Tuning an antibody against an LpdD-like protein

The surface covered by this antibody is mostly helical, with some strand and loop at its margins, and it mixes hydrophobic side chains with many charged ones. It belongs to an LpdD-like chaperone-like domain-containing protein from Eubacteriales. Every structure and binding effect here comes from a prediction model, so each is an informed guess and none is a measurement.

Target sequence: MEDMIEIKRTKGRVSLKLNAIHLGEDLCIIITGGDRPHLGAITVGSKDVEASTFCFPKHKEDHITKVLYELFTASFDKNIVLCCGIHVDKIMKSEIDAISALCIEMIEELKSIINV

Starting antibody variable domains: VH: QVQLQESGPGLVKPSETLSLTCTVSGGSVSDKYILLGWIRQPPGKGLEWIGSIDYSGSTYYNPSLKSRVTISVDTSKNQFSLKMNSMTAADTAVYYCARLLIPYFDDDEEVIRVFVDYWGQGTLVTVSS VL: QSALTQPPSVSGAPGQRVAISCTGSSAYIGADNVVHWYQQLPRTAPKLLIYGNTIRLSGVPDRFSGSQSGTSASLVITGLQPEDEADYFCQSFNPSTKITVFGTGTKVTVL

Modelled complex:
Amino acid sequence: MEDMIEIKRTKGRVSLKLNAIHLGEDLCIIITGGDRPHLGAITVGSKDVEASTFCFPKHKEDHITKVLYELFTASFDKNIVLCCGIHVDKIMKSEIDAISALCIEMIEELKSIINV
Amino acid sequence: QVQLQESGPGLVKPSETLSLTCTVSGGSVSDKYILLGWIRQPPGKGLEWIGSIDYSGSTYYNPSLKSRVTISVDTSKNQFSLKMNSMTAADTAVYYCARLLIPYFDDDEEVIRVFVDYWGQGTLVTVSS
Amino acid sequence: QSALTQPPSVSGAPGQRVAISCTGSSAYIGADNVVHWYQQLPRTAPKLLIYGNTIRLSGVPDRFSGSQSGTSASLVITGLQPEDEADYFCQSFNPSTKITVFGTGTKVTVL
């Protein structure tokens, strides 16, 4: 029944969504949001496999995707793919800080939901 | 998963140089989002950040210690090191190596936060009088 | 020397509420900066408890909460438990100087 998990967070004009899908013991996590969601970066790995990150041209999500990967895999040892695609037009620095904090909050909530 | 392990002498004579090494397993020491740091705690006292080194080799030091501290990294061994000159009794402490992360959404380096995601076990260094 | 000041100790009986303050200059706490909180159990390394003033890490009980107002941050433990007996540190970072600073530390004693 809990094959798909959804977490939402909003602060100001920034709305984010995390979806997590179980692939058996492995996990696919997708974080999207802002006014024009897209696919910006993907990190793949596990605790014993060095992570690999792709960032599509003109996207900067690889930074937060790597940080969230590190936080999640501190307590999760199976295979994971983590995708991030967030776009906010004319984003302010305070909104970048808020997006980072909301992403971390959603990842920590996910860890709590899957009991890791 | 990531583990940090300090190694080095537990006893140092006054005026000599402390040399500690941290070995990192299960994770990277060389990534834009990673800082490698040293933090100490005198017995019964609080935490004092000594310094950090980033992936490019740039170092950042506590101003009160800067004149006698060197941090370096050896990526081929997945290790980083602390050298602290002119040790005194006031430098007796548990020394932790640490991995810090820089969590931000955009590659705008003017907005930088850091937090410690992994600590070593800590090693007591005693400076004998 | 520390730019972040905490009370040296607080205590409470099981079930009570304790609060730990962390105060500093606007360079470390304020509209443009945040603190993180660490728990250090006896004879162990610290562990991140709260990120960015308010965000509990996975496994941290709901009785822990953080907040920030002005140049002060606060960690509150409601329903205090014996296992909460530990040292607690706030931590911040100054982007202009690249200096990391820990608070002076607070020992929580459970009576």

Numbering runs sequentially along each chain, without an antibody numbering scheme. Each step edits the reference, meaning the best design so far, and is judged against it.

Step 1. Heavy-chain F105L and light-chain Y51L replace two aromatics. Phe105, in the CDR-H3 loop, rests against target Glu61, Ile86, Ile96 and Ile99, while the framework residue Tyr51 meets target Ile104. In our computational screen, the pair is predicted to weaken binding sharply. The variant has no reliable docked position. Leucine is hydrophobic but may fill less of the space the rings occupy, although neither edit can be blamed individually.

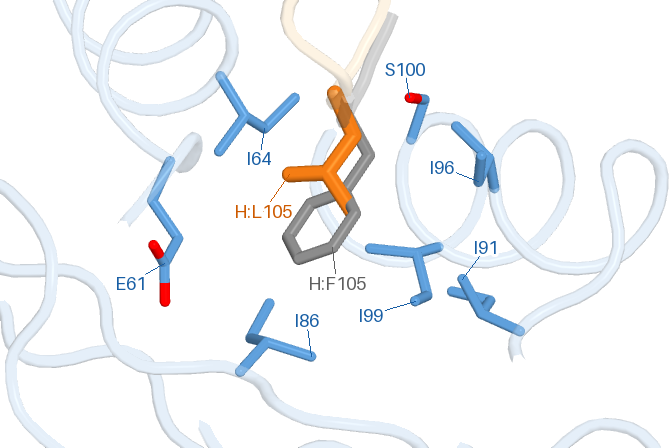
Heavy-chain F105L near target Glu61, Ile86, Ile96 and Ile99, with the old side chain gray, the new one orange and target residues blue. Only one of the repeated predictions is pictured each time, with dashes for its possible hydrogen bonds; the text counts only contacts that most of the models share.

Step 2. Heavy-chain Y104P and F105V change Tyr104, which lies against target His63, and its neighbor in the isoleucine cluster. In simulations of the complex, this variant binds far less favorably than the reference. Its placement is uncertain. Two large rings are gone and proline restricts the backbone, so lost contact and a distorted loop are both plausible causes.

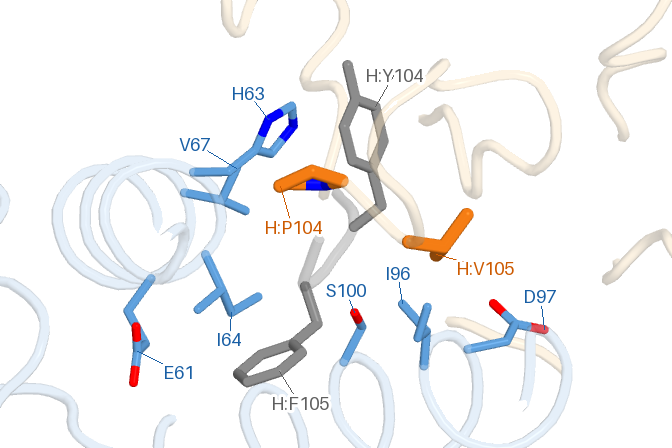
Heavy-chain Y104P and F105V, overlaid on the reference pose, near target His63, Ile64 and Ile96.

Step 3. Heavy-chain L101G removes a CDR-H3 side chain that touches target Val67 and Glu70. The variant's predicted affinity sinks far below the reference, and no convincing complex emerges. Glycine probably leaves a gap over the valine and may also loosen the loop.

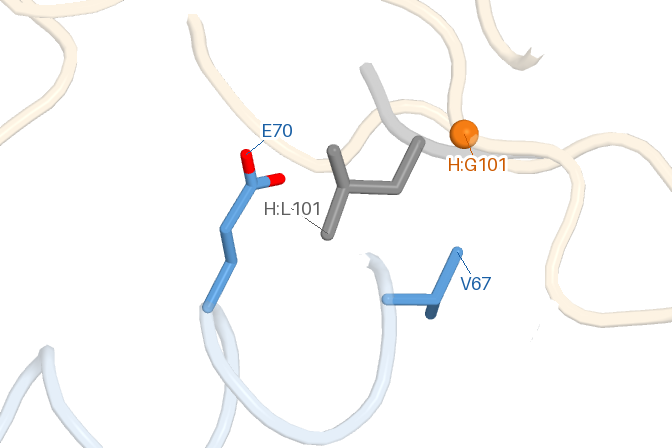
Heavy-chain L101G beside target Val67 and Glu70.

Step 4. Heavy-chain L101F enlarges that same leucine, and heavy-chain Y118R replaces a CDR-H3 tyrosine that only grazes target Ala74. Swapped into the reference, they severely impair modelled binding. The antibody finds no dependable orientation. Together with step 3, this suggests a leucine-sized space at position 101, though the new arginine could also be responsible.

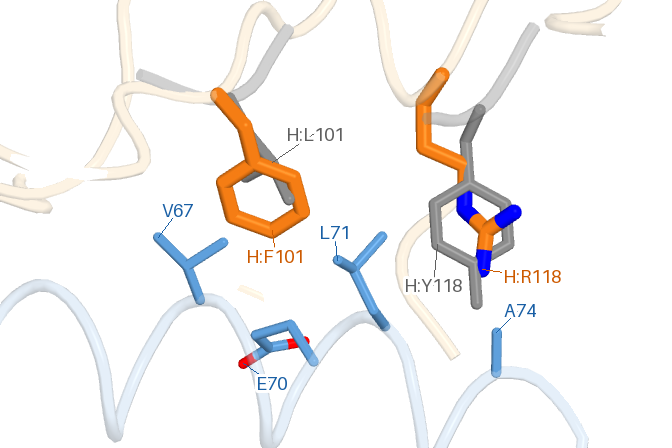
Heavy-chain L101F and Y118R near target Val67, Glu70, Leu71 and Ala74.

Step 5. Heavy-chain D106G and V111L both fall in CDR-H3, where Asp106 leans on target Ile96 and Val111 makes no lasting target contact. Their predicted effect is to strengthen binding, and this variant becomes the reference. Gly106 just brushes target Lys60, and Leu111 still has no stable partner. Elsewhere, the backbone of heavy-chain Ser28 gains a hydrogen bond to target Glu50, and heavy-chain Arg99 settles against target Glu70 while nearing the like-charged Lys66. Removing a carboxylate from beside an isoleucine may help, as may a more flexible loop, but the two edits share the credit.

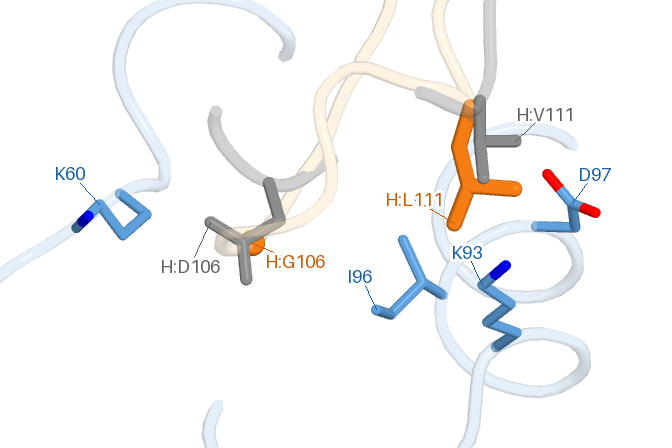
Heavy-chain D106G and V111L near target Lys60, Lys93, Ile96 and Asp97.

Step 6. Heavy-chain Y104F deletes a hydroxyl. In the new reference, Tyr104 both touches and hydrogen-bonds to target His63, and its backbone bonds to that of target Ile64. The screen predicts much weaker binding. Phenylalanine still meets His63, but both hydrogen bonds disappear, the antibody shifts, and heavy-chain Arg99 no longer nestles against target Glu70. The hydroxyl seems to help position the loop in a way the ring alone cannot.

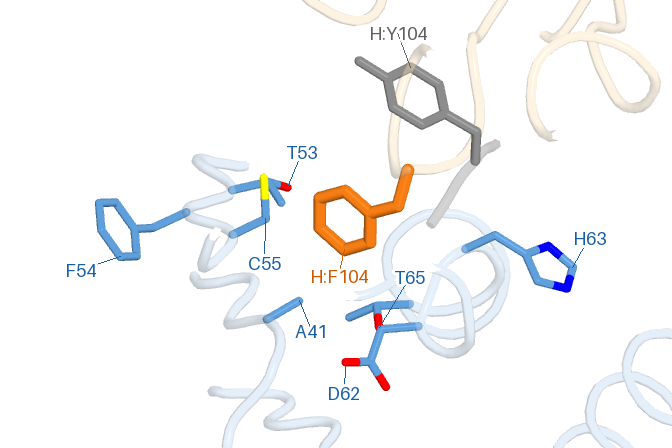
Heavy-chain Y104F, with the old binder overlaid on the new pose, near target Thr53, Asp62 and His63.

Step 7. Heavy-chain Y104N puts a small amide in place of the tyrosine at target His63. The simulated variant binds far less favorably than the reference and cannot be placed with confidence. Asparagine can form hydrogen bonds but lacks tyrosine's reach and flat surface. With step 6, this suggests that the site needs both ring and hydroxyl.

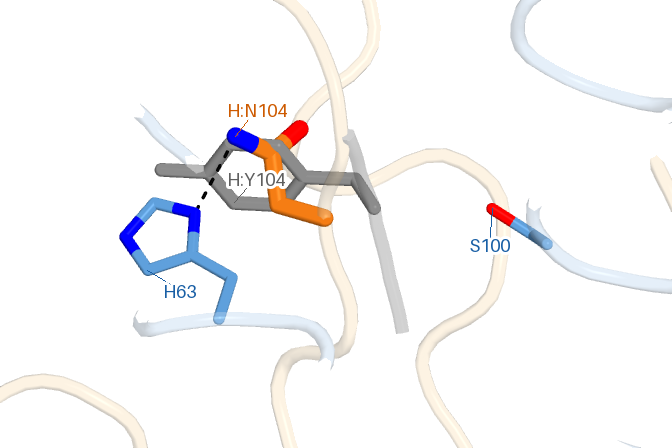
Heavy-chain Y104N near target His63 and Ser100.

Step 8. Light-chain S58L alters a CDR-L2 serine that contacts target Lys111 and hydrogen-bonds through its backbone to target Glu108. Predicted affinity falls well below the reference, with no trustworthy arrangement of the complex. Leucine could in principle make the same backbone bond, so its bulk may be preventing the close approach that the bond requires.

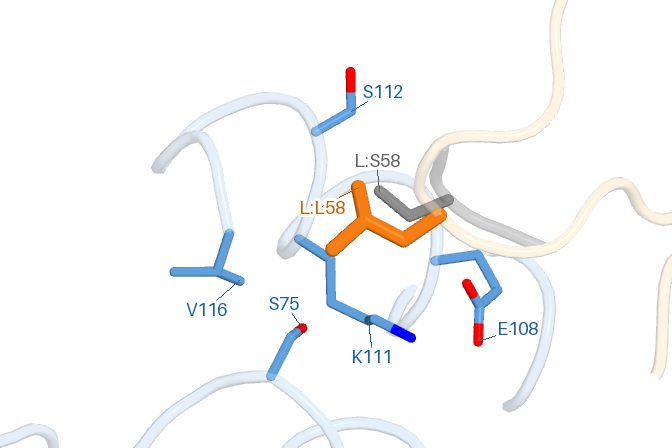
Light-chain S58L, overlaid on the reference pose, near target Glu108, Lys111 and Val116.

Step 9. Heavy-chain I102Y changes a CDR-H3 residue touching target His63, and light-chain I55K changes a CDR-L2 residue lying against target Ala101 and Glu105. Placed in the reference, the edits badly impair computed binding. The docking is left unresolved. Tyrosine may crowd the histidine, or lysine may sacrifice nonpolar contact that a nearby glutamate cannot repay; this pair cannot distinguish the two.

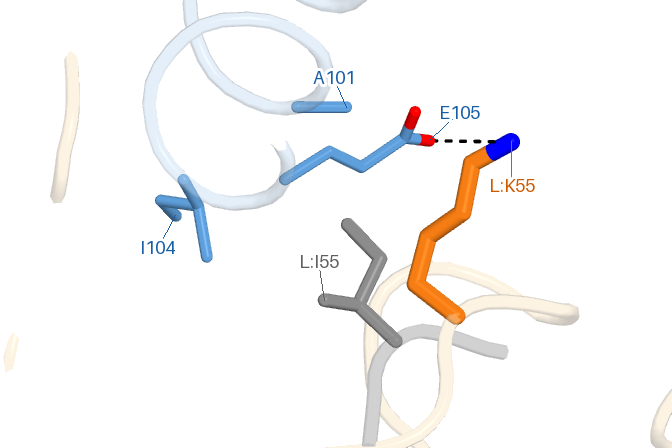
Light-chain I55K near target Ala101, Ile104 and Glu105.

Step 10. Heavy-chain D31T and R99L neutralize two charges. Asp31, in CDR-H1, forms a salt bridge with target Lys66, while Arg99, in CDR-H3, bridges to target Glu70 and also sits near Lys66. What this does to modelled binding is weaken it greatly. Neither new residue holds a target contact, and the heavy chain also loses the contacts of Ser28, Ile102 and Phe105 with target Glu50, His63 and Ile91, respectively. Losing both bridges apparently outweighs any relief of repulsion near Lys66.

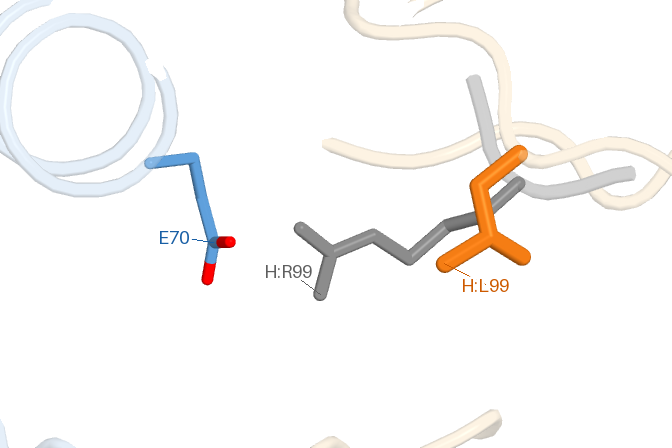
Heavy-chain R99L beside target Glu70.

Step 11. Heavy-chain D107N neutralizes a CDR-H3 aspartate that forms a salt bridge with target Lys60. The screen predicts essentially unchanged binding, so the reference keeps Asp107. Asparagine still lies against the lysine. This bridge may be worth little overall, as is common when charged groups are already well solvated by water.

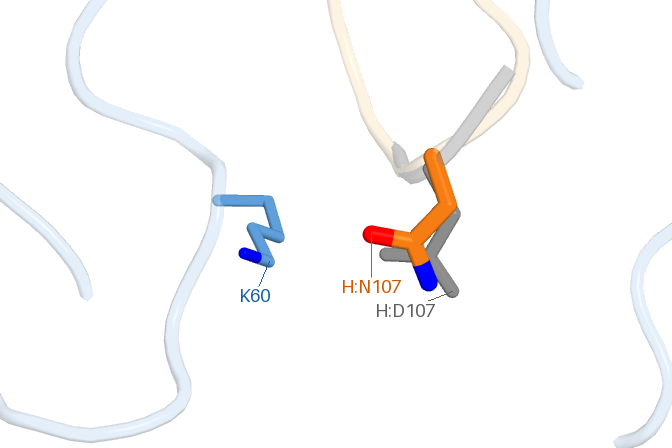
Heavy-chain D107N beside target Lys60.

Step 12. Heavy-chain G27E adds a side chain where CDR-H1 skims target Glu50, and light-chain S58K replaces the serine beside target Glu108 and Lys111. In simulation, the variant binds much less favorably than the reference. No clear binding mode appears. Each edit brings a charge toward a like charge, and lysine may also be too bulky at position 58, as leucine seems to be. Either edit could account for the drop.

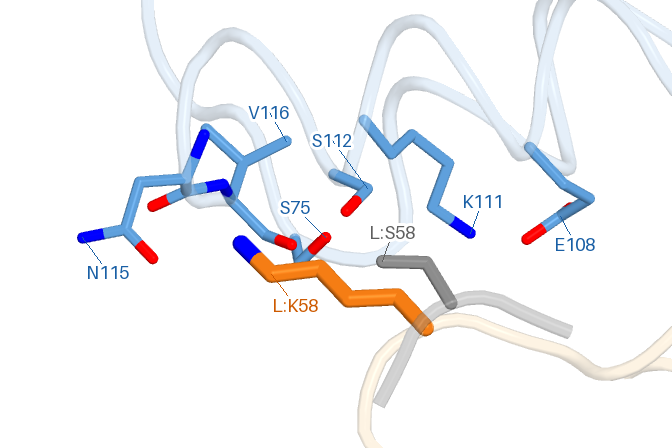
Light-chain S58K, overlaid on the reference pose, near target Glu108, Lys111 and Val116.

Step 13. Heavy-chain G106I installs a branched side chain at the glycine that brushes target Lys60. Expected affinity drops far below the reference. Ile106 reaches target Lys93, heavy-chain Tyr104 gains contact with target Ile64 and Ile96, and heavy-chain Phe105 meets target His63. However, Tyr104 loses its backbone bond, while heavy-chain Arg99 and Ile102 lose their close fit against target Glu70 and His63. Since the best of the three versions has glycine, this position may need backbone freedom or minimal bulk more than hydrophobic contact.

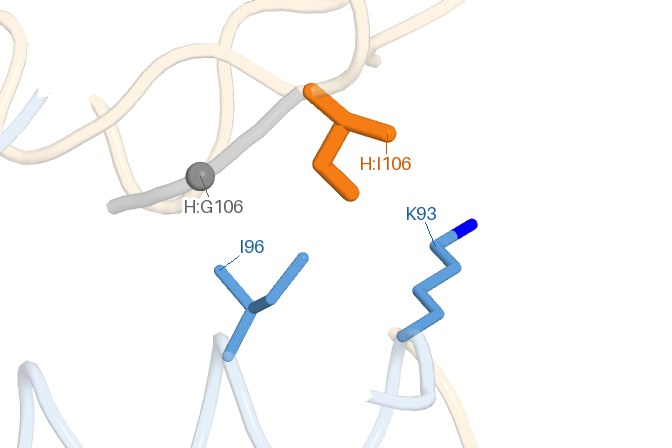
Heavy-chain G106I, with the old binder overlaid on the new pose, near target Lys93 and Ile96.

Step 14. Heavy-chain L111N makes a polar residue of the leucine that has no persistent target contact. Swapped into the reference, it leaves modelled binding about the same, and Leu111 stays. Asparagine touches target Ile96 and Asp97, while heavy-chain Arg99 moves away from target Lys66 and fits less closely against Glu70. The position looks tolerant, which hints, without proving it, that D106G matters more in step 5.

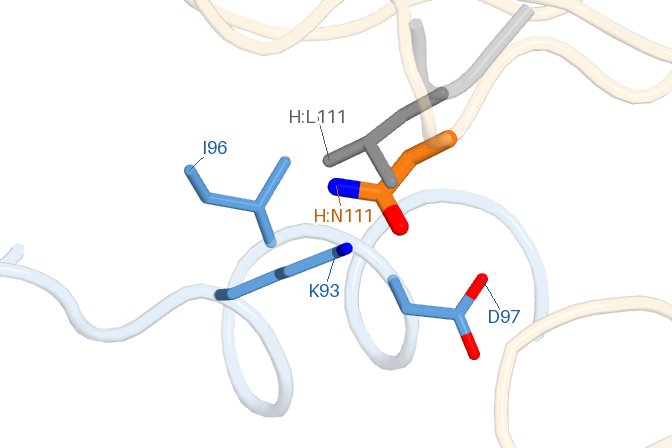
Heavy-chain L111N near target Lys93, Ile96 and Asp97.

Step 15. Heavy-chain L101R and F105S replace the leucine over target Val67 and Glu70 and the phenylalanine now touching target Glu61, Ile64, Ile86, Ile91, Ile96 and Ile99. The predicted effect is a steep loss of binding, and the complex has no credible geometry. Arginine might pair with Glu70, but it brings charge next to a valine, and serine probably leaves the isoleucine cluster unfilled. Their separate costs are unknown.

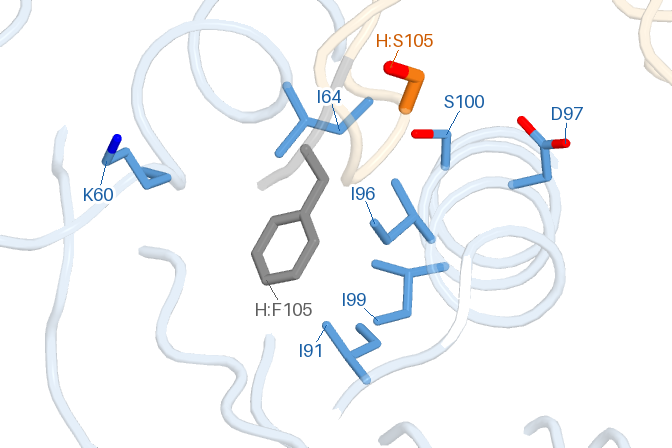
Heavy-chain F105S, overlaid on the reference pose, near target Ile64, Ile91, Ile96 and Ile99.

Step 16. Heavy-chain P103V replaces a CDR-H3 proline that rests against target Val67. The screen predicts stronger binding, and the variant becomes the reference. Valine keeps that contact and also reaches target Ile104. Heavy-chain Phe105 trades target Ile91 for Lys60, heavy-chain Tyr104 loses its backbone bond, and heavy-chain Arg99 sits less snugly against target Glu70 but keeps its salt bridge. The gain plausibly comes from spanning two hydrophobic residues, perhaps helped by releasing proline's backbone constraint.

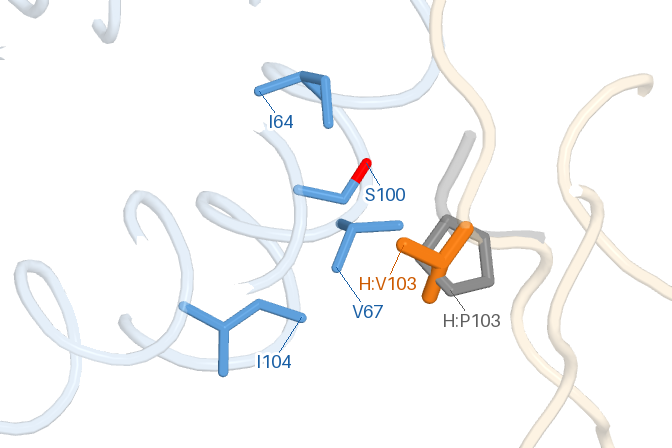
Heavy-chain P103V near target Ile64, Val67, Ser100 and Ile104.

The best design overall carries heavy-chain P103V, D106G and V111L, with the light chain unchanged. It is predicted to bind far better than the start, and its interface is modelled with confidence.

Final sequence: VH: QVQLQESGPGLVKPSETLSLTCTVSGGSVSDKYILLGWIRQPPGKGLEWIGSIDYSGSTYYNPSLKSRVTISVDTSKNQFSLKMNSMTAADTAVYYCARLLIVYFGDDEELIRVFVDYWGQGTLVTVSS VL: QSALTQPPSVSGAPGQRVAISCTGSSAYIGADNVVHWYQQLPRTAPKLLIYGNTIRLSGVPDRFSGSQSGTSASLVITGLQPEDEADYFCQSFNPSTKITVFGTGTKVTVL

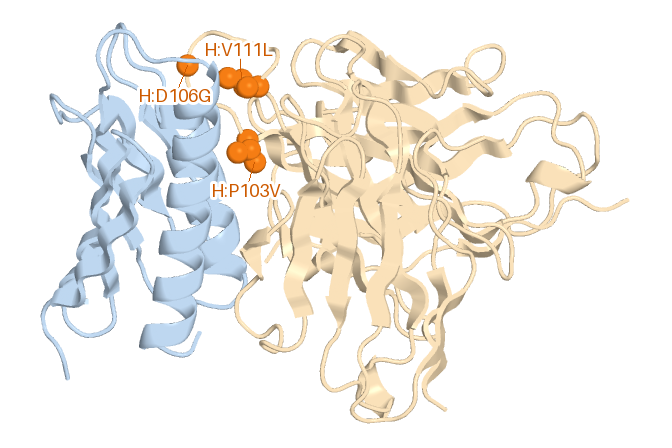
The final complex, with the target pale blue, the binder pale orange and the side chains that differ from the start as orange spheres.

For this target, the predictions favor a hydrophobic CDR-H3 surface with closely fitted side chains. On the heavy chain, that means Leu101 over target Val67, Val103 spanning target Val67 and Ile104, and Tyr104, with both ring and hydroxyl, at target His63. Phe105 appears to anchor the loop in the isoleucine cluster, although it is only ever changed alongside another residue. Glycine is favored at heavy-chain 106, while positions 107 and 111 both tolerate asparagine.

Around that core, the predictions favor keeping the salt bridges from heavy-chain Asp31 and Arg99 to target Lys66 and Glu70, which are tested only together. They also favor small Ser58 on the light chain, beside target Glu108 and Lys111. Heavy-chain Ile102 and light-chain Tyr51 and Ile55 are sensible to retain, on evidence from paired edits alone. The changes to avoid are stripping or charging the hydrophobic core, adding bulk at heavy-chain 106 or light-chain 58, and probably placing like charges face to face.